Designing a minibinder against an extradiol dioxygenase

A phenylalanine in a loop was the landmark of this site on an extradiol dioxygenase from Pseudomonadota. The surface also took in several strands and a helix, mixing greasy side chains with polar ones. The starting binder was a helical protein of 63 residues. All structures and binding outcomes described here were computed, not measured.

Target sequence: MKKSIAITLPVRDLERSKAFFSALGFSFDPQFGSGHGCGMVVSDDIFVMLCAESFFGTLTRKPMADPRTSTIALLCLFCDSRAEVDAVASKALSLGATLPEDPQDHGFMYQHGFADLDGHMWALTHIEDAPARQPAEYAAVQI

Starting binder: SQPEEVAELYKKVVDMPVDGATIKELEELLEEVKEAARRLDPKFRKHLQIMAFFVLRAIEARQ

Here is the predicted structure of the unmutated complex.
């Protein structure tokens, strides 16, 4: 059964983070505009809610982890080409992200990534064409 | 307009918890979100569901 998801990430400077992801080519939902949180559209069913730490802290009793020193999650973006993977990684670097690893070419899969301005880890992955229709369960579940 | 109404409601949803809203005020906000969800165009349903989730989380964290 297909689900939708909203992933909530705390950021230290919401305006700066919005500018960063906008420059990477992400759209933001105009209904989710505020100084405390905004909604990045990944696809029709997938949102990343970028939230000021002051707002994020109101949603949980647990202390927030620091993504600059701890890996909290790996957010994998599937890209349409190797060129897109490289372009996004290069653009992220130019905007102040870090590239913790070199790109990895496994033939069937090309992978890169960046740590964003808050240290959240974004993988960038392109799956080379398969000779048959790729099953949803394998490509990290049929999407 | 409905897009502006949704945007204004979202601003309340993310501002009020930061501004120290009480549980009672947040419960009232939740009812406002639920009423909007019943009335507004279905294309805003995901927006209003996310808003309700945020308000409920803010209430829960205060208890």
């Amino acid at each position: 059964m297909k689900k939708s998801i909203a992933i909530t990430l705390p950021v230290r400077d919401l305006e700066r983070s919005k500018a960063f992801f906008s420059a990477l080519g992400f759209s933001f939902d105009p209904q989710f505009g505020s100084g405390h949180g905004c909604g990045m559209v990944v696809s029709d069913d997938i949102f990343v809610m970028l939230c000021a730490e002051s707002f994020f802290g109101t949603l949980t009793r647990k202390p927030m982890a620091d993504p600059r020193t701890s890996t909290i999650a790996l957010l994998c973006l599937f890209c349409d080409s190797r060129a897109e993977v490289d372009a996004v990684a290069s653009k992220a670097l130019s905007l102040g992200a870090t590239l913790p690893e070199d790109p990895q070419d496994h033939g069937f899969m090309y992978q890169h990534g960046f740590a964003d301005l808050d240290g959240h880890m974004w993988a960038l992955t392109h799956i080379e064409d398969a000779p048959a229709r790729q099953p949803a369960e394998y490509a990290a579940v049929q999407i | 307009s409905q897009p502006e109404e949704v945007a204004e409601l979202y601003k309340k949803v993310v501002d009020m918890p930061v501004d120290g809203a009480t549980i009672k005020e947040l419960e009232e906000l939740l009812e406002e979100v639920k009423e909007a969800a019943r009335r507004l165009d279905p294309k805003f349903r995901k927006h209003l569901q996310i808003m309700a989730f945020f308000v409920l989380r803010a209430i829960e964290a205060r208890q």

That phenylalanine, target Phe32, met Tyr10 from the binder's first helix and His47 and Ile50 from its third. Binder Val14, Val18 and Phe54 gathered around Phe55 in the target's helix. Each variant below made substitutions in the baseline, meaning the best binder up to that point.

Val14→Met + Pro17→Ala + Glu60→Lys was predicted to bind about as well as the start, which remained the baseline. The longer Met14 kept target His36 and Phe55 and also reached Ser34 and Gly37, while position 17 traded target Thr58 for Phe55. Despite its reversed charge, position 60 kept its hydrogen bond to target Arg61, a link made through the backbone.

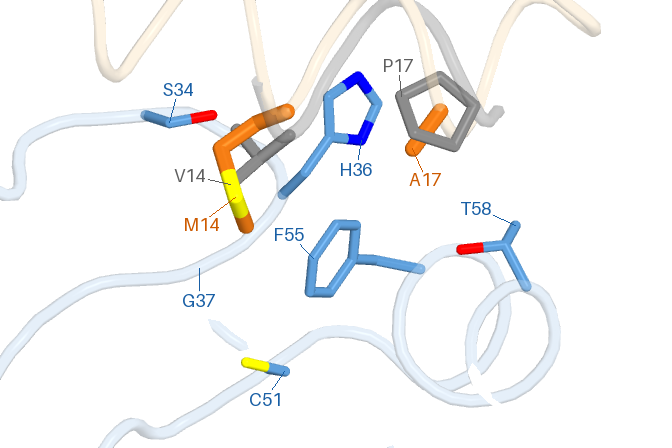
Val14→Met and Pro17→Ala, with old side chains in gray, new ones in orange, and target residues including His36, Phe55 and Thr58 in blue. Only one of the repeated predictions is pictured each time, with dashes for its possible hydrogen bonds; the text counts only contacts that most of the models share.

Lys46→Leu + Phe54→Tyr, both in the third helix, was expected to help and became the baseline. Lys46 had formed a salt bridge with target Asp45 and a hydrogen bond to the backbone of Asp44. Leucine gave these up to rest against target Ser4, Asp45 and Phe47, and binder Ile50 also gained contact with Phe47. Tyr54 kept the old ring's contacts with target Met49, Phe55 and Leu59 while adding a hydrogen bond to Thr8. Either the nonpolar packing or the new hydroxyl could explain the gain.

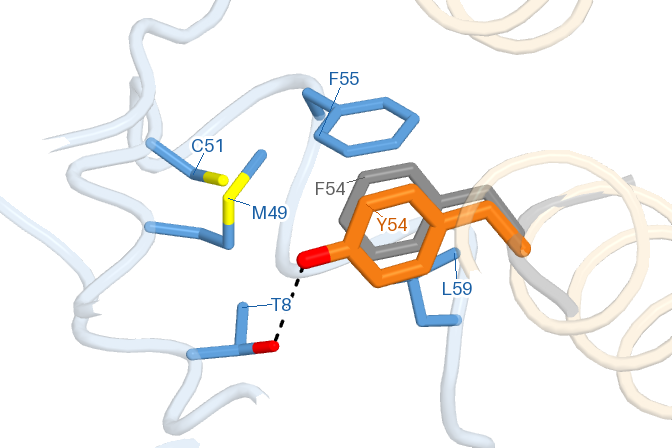
Phe54→Tyr beside target Thr8, Met49, Phe55 and Leu59.

With Tyr10→Val + Glu60→Gln, predicted binding was far worse. Tyr10 had spanned target Phe32, Gly33, Ser34, Gly37 and Met49, with a hydrogen bond to the Gly37 backbone. Valine reached only Phe32. Since Gln60 preserved the backbone link to target Arg61, losing the large ring was the likelier cause.

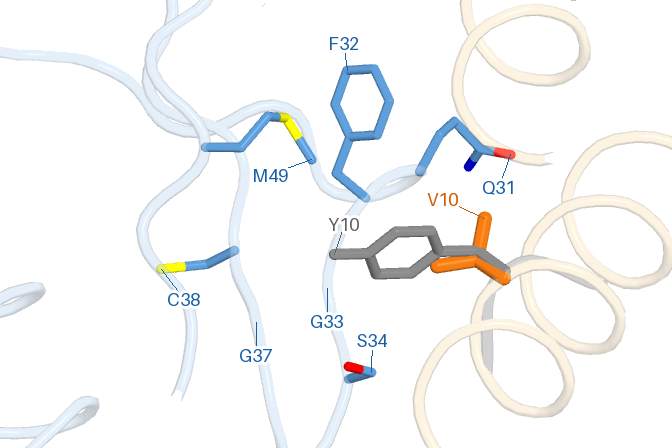
Tyr10→Val with target Phe32, Gly33, Ser34, Gly37 and Met49.

Ile50→Val + Ala58→Glu + Glu60→Phe was expected to hurt badly. One carbon shorter than isoleucine, Val50 held target Phe32 but lost Ala6 and Phe47. Glu58, like the alanine, only grazed the target, and Phe60 added contact with target Arg61. Looser packing at position 50 was a plausible cause, though the other substitutions could have contributed.

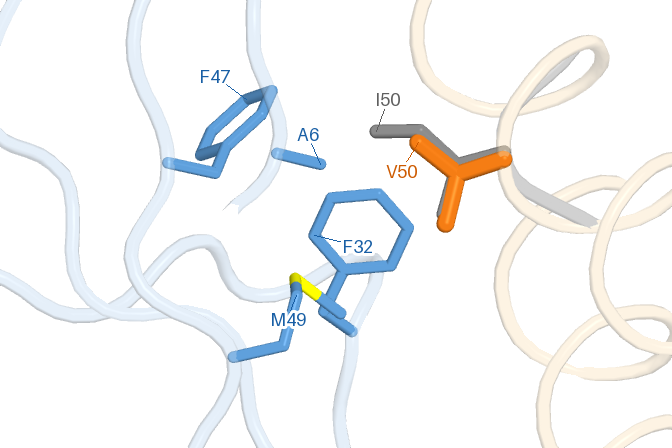
Ile50→Val among target Ala6, Phe32, Phe47 and Met49.

The variant Tyr10→Phe + Arg57→Gln + Ala58→Gly was predicted to bind better, and all three substitutions were carried forward. Phe10 lost the hydrogen bond to target Gly37 and the contact with Ser34, but still covered Phe32, Gly33, Gly37 and Met49. This suggested that the ring mattered more than its hydroxyl. Gln57 bonded to the backbone of target Leu59 just as arginine had, and Gly58 stayed at the fringe. The contacts offered no clear source for the improvement.

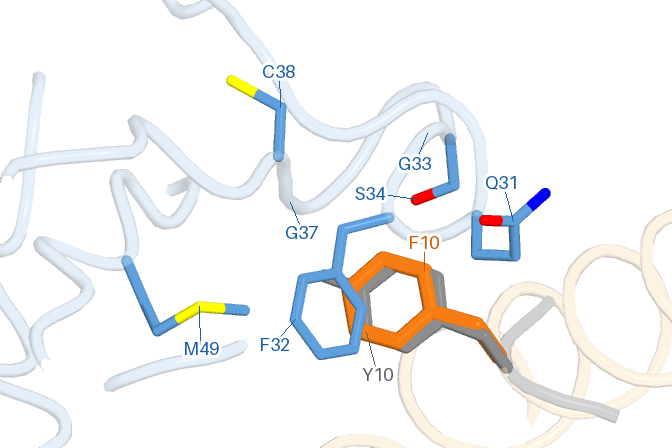
Tyr10→Phe with target Phe32, Gly33, Gly37 and Met49.

For Val18→Tyr + His47→Tyr + Gln57→Val, the prediction was much worse binding. Tyr18 stayed against target His36 and Ser54 but lost Phe55. Val57 still touched target Leu59, yet had no polar side chain to bond with its backbone. Tyr47 kept histidine's hydrogen bond to target Asp29, although nearby binder Ile50 lost target Phe47. The damage may have been shared among these positions.

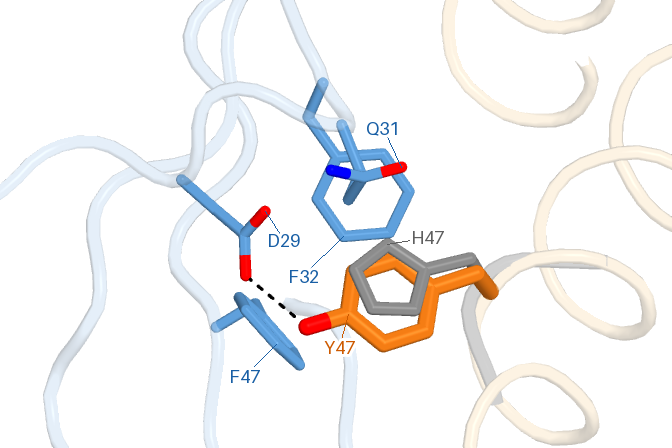
His47→Tyr beside target Asp29, Gln31, Phe32 and Phe47.

Tyr54→Arg + Ala61→Leu was predicted to bind far worse. Tyr54 had lain against target Thr8, Met49, Phe55 and Leu59, and Ala61 against target Thr60. The variant could not be placed reliably on the target, so its new contacts were unknown. Forcing a charge into the largely greasy surroundings of position 54 was a reasonable suspect.

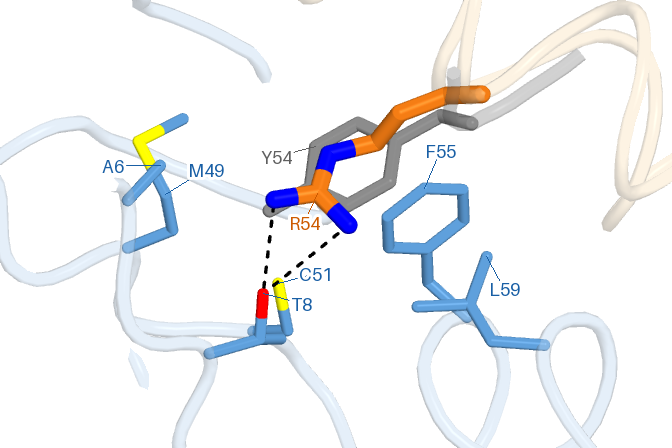
Tyr54→Arg with target Thr8, Met49, Phe55 and Leu59.

In the first helix, Lys11→Ser + Val13→Ser was expected to hurt. Position 11 exchanged contact with target Ser34 for a hydrogen bond to the Gly33 backbone, while position 13 only brushed target Phe55 either way. Binder Ile50 lost target Phe47. Serine is a fairly poor helix former, so the pair may have cost more in stability than the new bond returned.

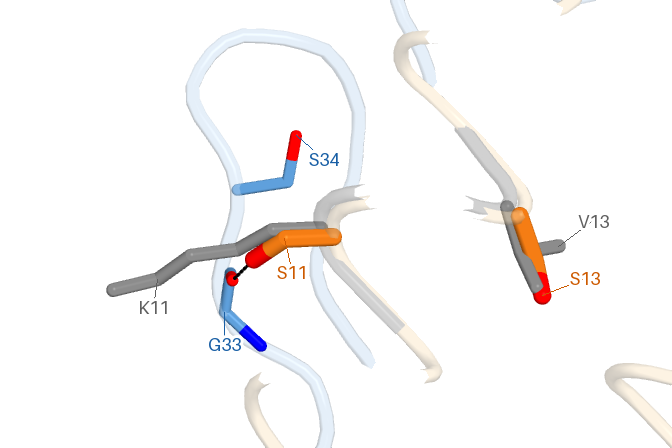
Lys11→Ser and Val13→Ser with target Gly33 and Ser34.

Phe44→Ser + Arg62→Lys left predicted binding essentially unchanged, and the baseline stood. In a binder loop, Ser44 gave up most of the ring's contact with target Gln31, and Lys62 lost arginine's faint touch on target Thr58. Neither contact seemed to bear much weight.

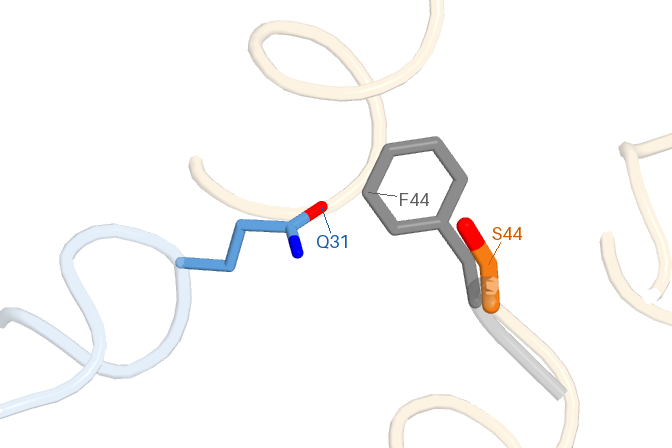
Phe44→Ser next to target Gln31.

Phe10→Met + Leu46→Trp + Gly58→Asn was expected to hurt greatly. Met10 kept target Phe32 and Met49 but lost Gly33 and Gly37. Trp46 spread onto target Ile5 and Ala6, and Asn58 gained a hydrogen bond to target Thr58. Glycines leave backbone exposed for a flat ring to cover, so losing Phe10 may have outweighed these additions, though the bulkier newcomers could also have fitted poorly.

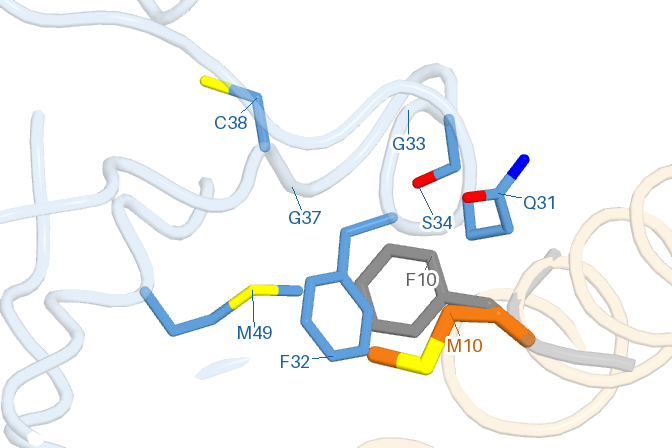
Phe10→Met with target Phe32, Gly33, Gly37 and Met49.

Worse binding was predicted for Pro17→Tyr + Val18→Thr. Tyr17 kept target Thr58 and added Phe55, and Thr18 matched valine's contacts with target His36, Ser54 and Phe55. The contacts did not explain the decline, though threonine's hydroxyl may have suited the neighboring Phe55 ring less well than valine's methyl.

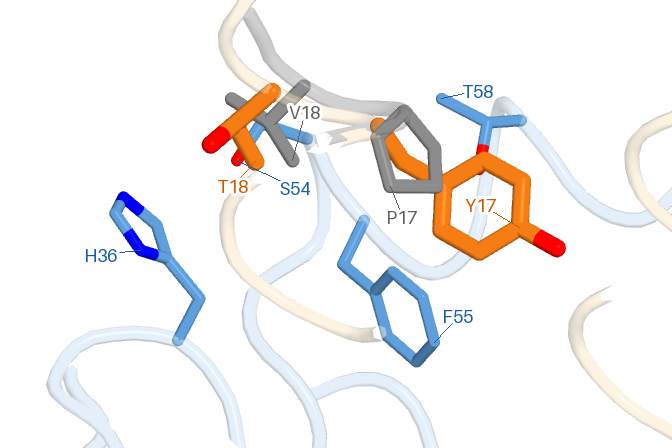
Pro17→Tyr and Val18→Thr beside target His36, Ser54, Phe55 and Thr58.

The pair Val14→Leu + Ala61→Leu was expected to hurt. Both leucines reached further, with Leu14 adding target Ser34 and Gly37, and Leu61 adding target Leu59 and Arg61. Elsewhere, binder Ile50 and Tyr54 lost their packing against target Phe47 and Thr8, respectively. The extra bulk may have nudged the third helix out of its seat.

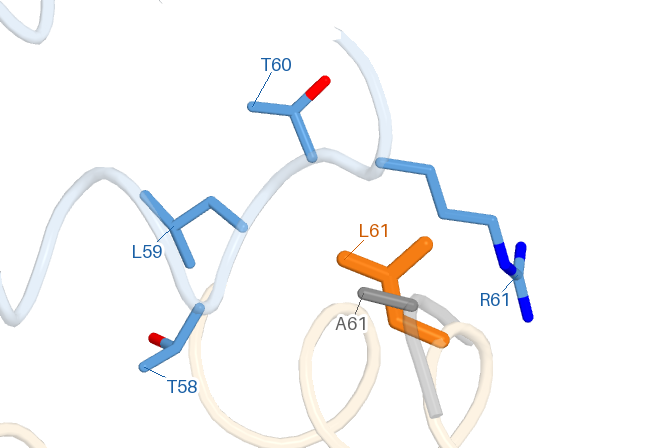
Ala61→Leu with target Thr58, Leu59, Thr60 and Arg61.

Gln57→Met + Gln63→Arg made little difference to predicted binding and was not kept. Met57 stayed against target Leu59 without glutamine's hydrogen bond. At the binder's tail, Arg63 turned a glancing contact with target Arg61 into a backbone hydrogen bond. The loss and gain may have canceled, or both may have been small.

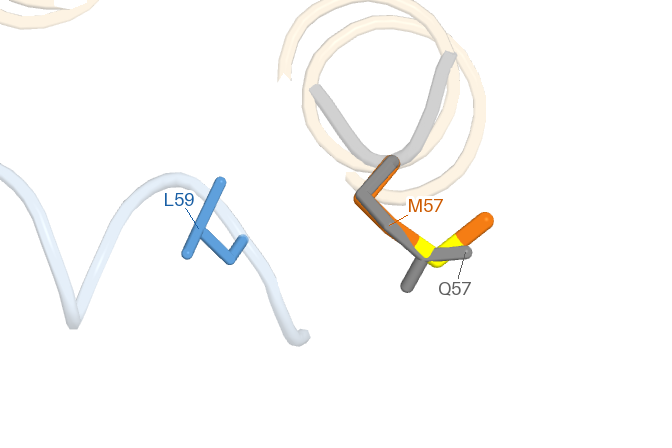
Gln57→Met beside target Leu59.

Leu56→Arg + Gln63→Arg was predicted to bind better and became the baseline. Arg63 again made the backbone hydrogen bond to target Arg61, this time with binder Gln57 in place. Position 56 had no lasting contact with the target as either leucine or arginine. The tail's bond may have helped, as may a more water-friendly residue off the interface, but neither was tested alone.

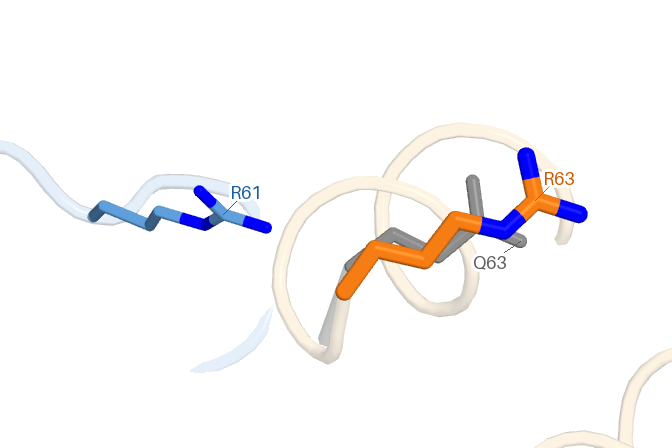
Gln63→Arg beside target Arg61.

Together, Val18→His + Leu46→Ser were expected to hurt. His18 gained a hydrogen bond to target Ser54 but lost Phe55. Ser46 hardly reached target Phe47, where leucine had covered Ser4, Asp45 and Phe47. The new polar contact apparently could not make up for reduced nonpolar packing in two places.

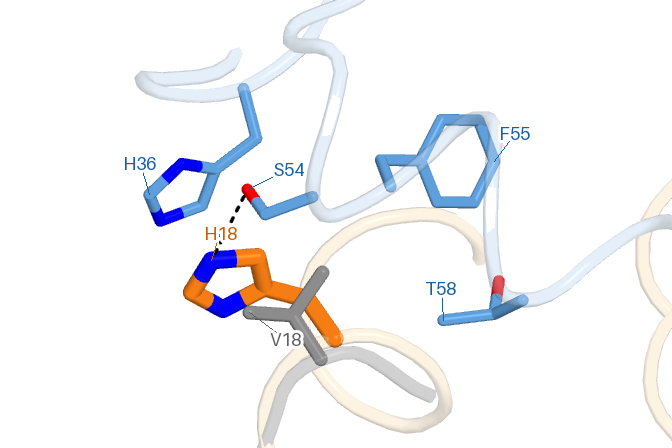
Val18→His with target His36, Ser54, Phe55 and Thr58.

The combination Asp15→Glu + Arg62→Glu + Arg63→Tyr was predicted to bind worse. The longer acid at position 15 moved its hydrogen bond from target His36 to Ser34. Neither Glu62 nor Tyr63 stayed in touch with the target, so the tail's bond to target Arg61 disappeared. Either change, or the more negative charge at the binder's end, could have been responsible.

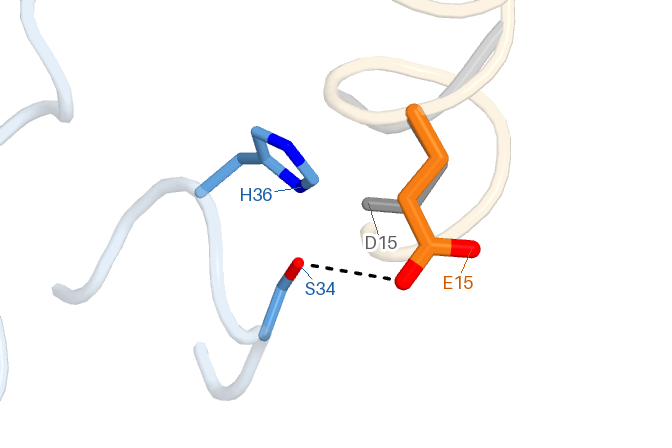
Asp15→Glu near target Ser34 and His36.

With Val18→Asn + Gln57→Val, binding was expected to be worse. Like histidine, Asn18 bonded to target Ser54 and lost Phe55, while Val57 again dropped the hydrogen bond to the backbone of target Leu59. This fitted a preference for a small nonpolar residue at position 18, although that position was never changed alone.

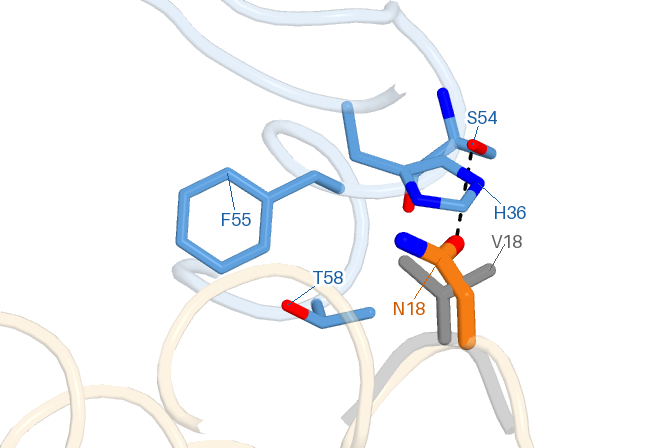
Val18→Asn with target His36, Ser54, Phe55 and Thr58.

The best design overall carried Tyr10→Phe + Lys46→Leu + Phe54→Tyr + Leu56→Arg + Arg57→Gln + Ala58→Gly + Gln63→Arg. It was predicted to bind far better than the start, and its interface was modelled with confidence.

Final binder: SQPEEVAELFKKVVDMPVDGATIKELEELLEEVKEAARRLDPKFRLHLQIMAFYVRQGIEARR

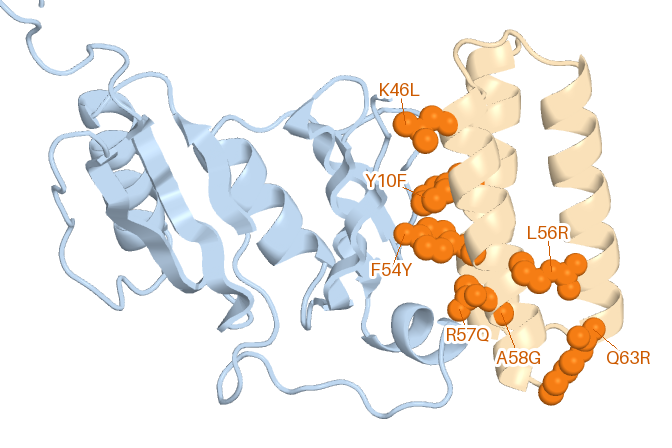
The final complex, with the target in pale blue, the binder in pale orange, and side chains that differ from the start as orange spheres.

The predictions favored two aromatic anchors on the binder: Phe10 over target Phe32, Gly33, Gly37 and Met49, and Tyr54 against target Met49, Phe55 and Leu59, with a hydrogen bond to Thr8. Around these they favored aliphatic side chains of the right size, with binder Leu46 and Ile50 on target Phe47, and binder Val14 and Val18 on target His36 and Phe55. Hydrogen bonds completed the interface, joining binder Asp15, His47 and Gln57 to target His36, Asp29 and the Leu59 backbone, and the binder's tail to target Arg61.

Because substitutions came in groups, the cautions for single positions remained inferences. The predictions argued against removing the ring at position 10, shortening Ile50, putting a charge at position 54, or making position 18 polar or bulky. Above all, they favored preserving the snug nonpolar center over collecting extra contacts at its edges.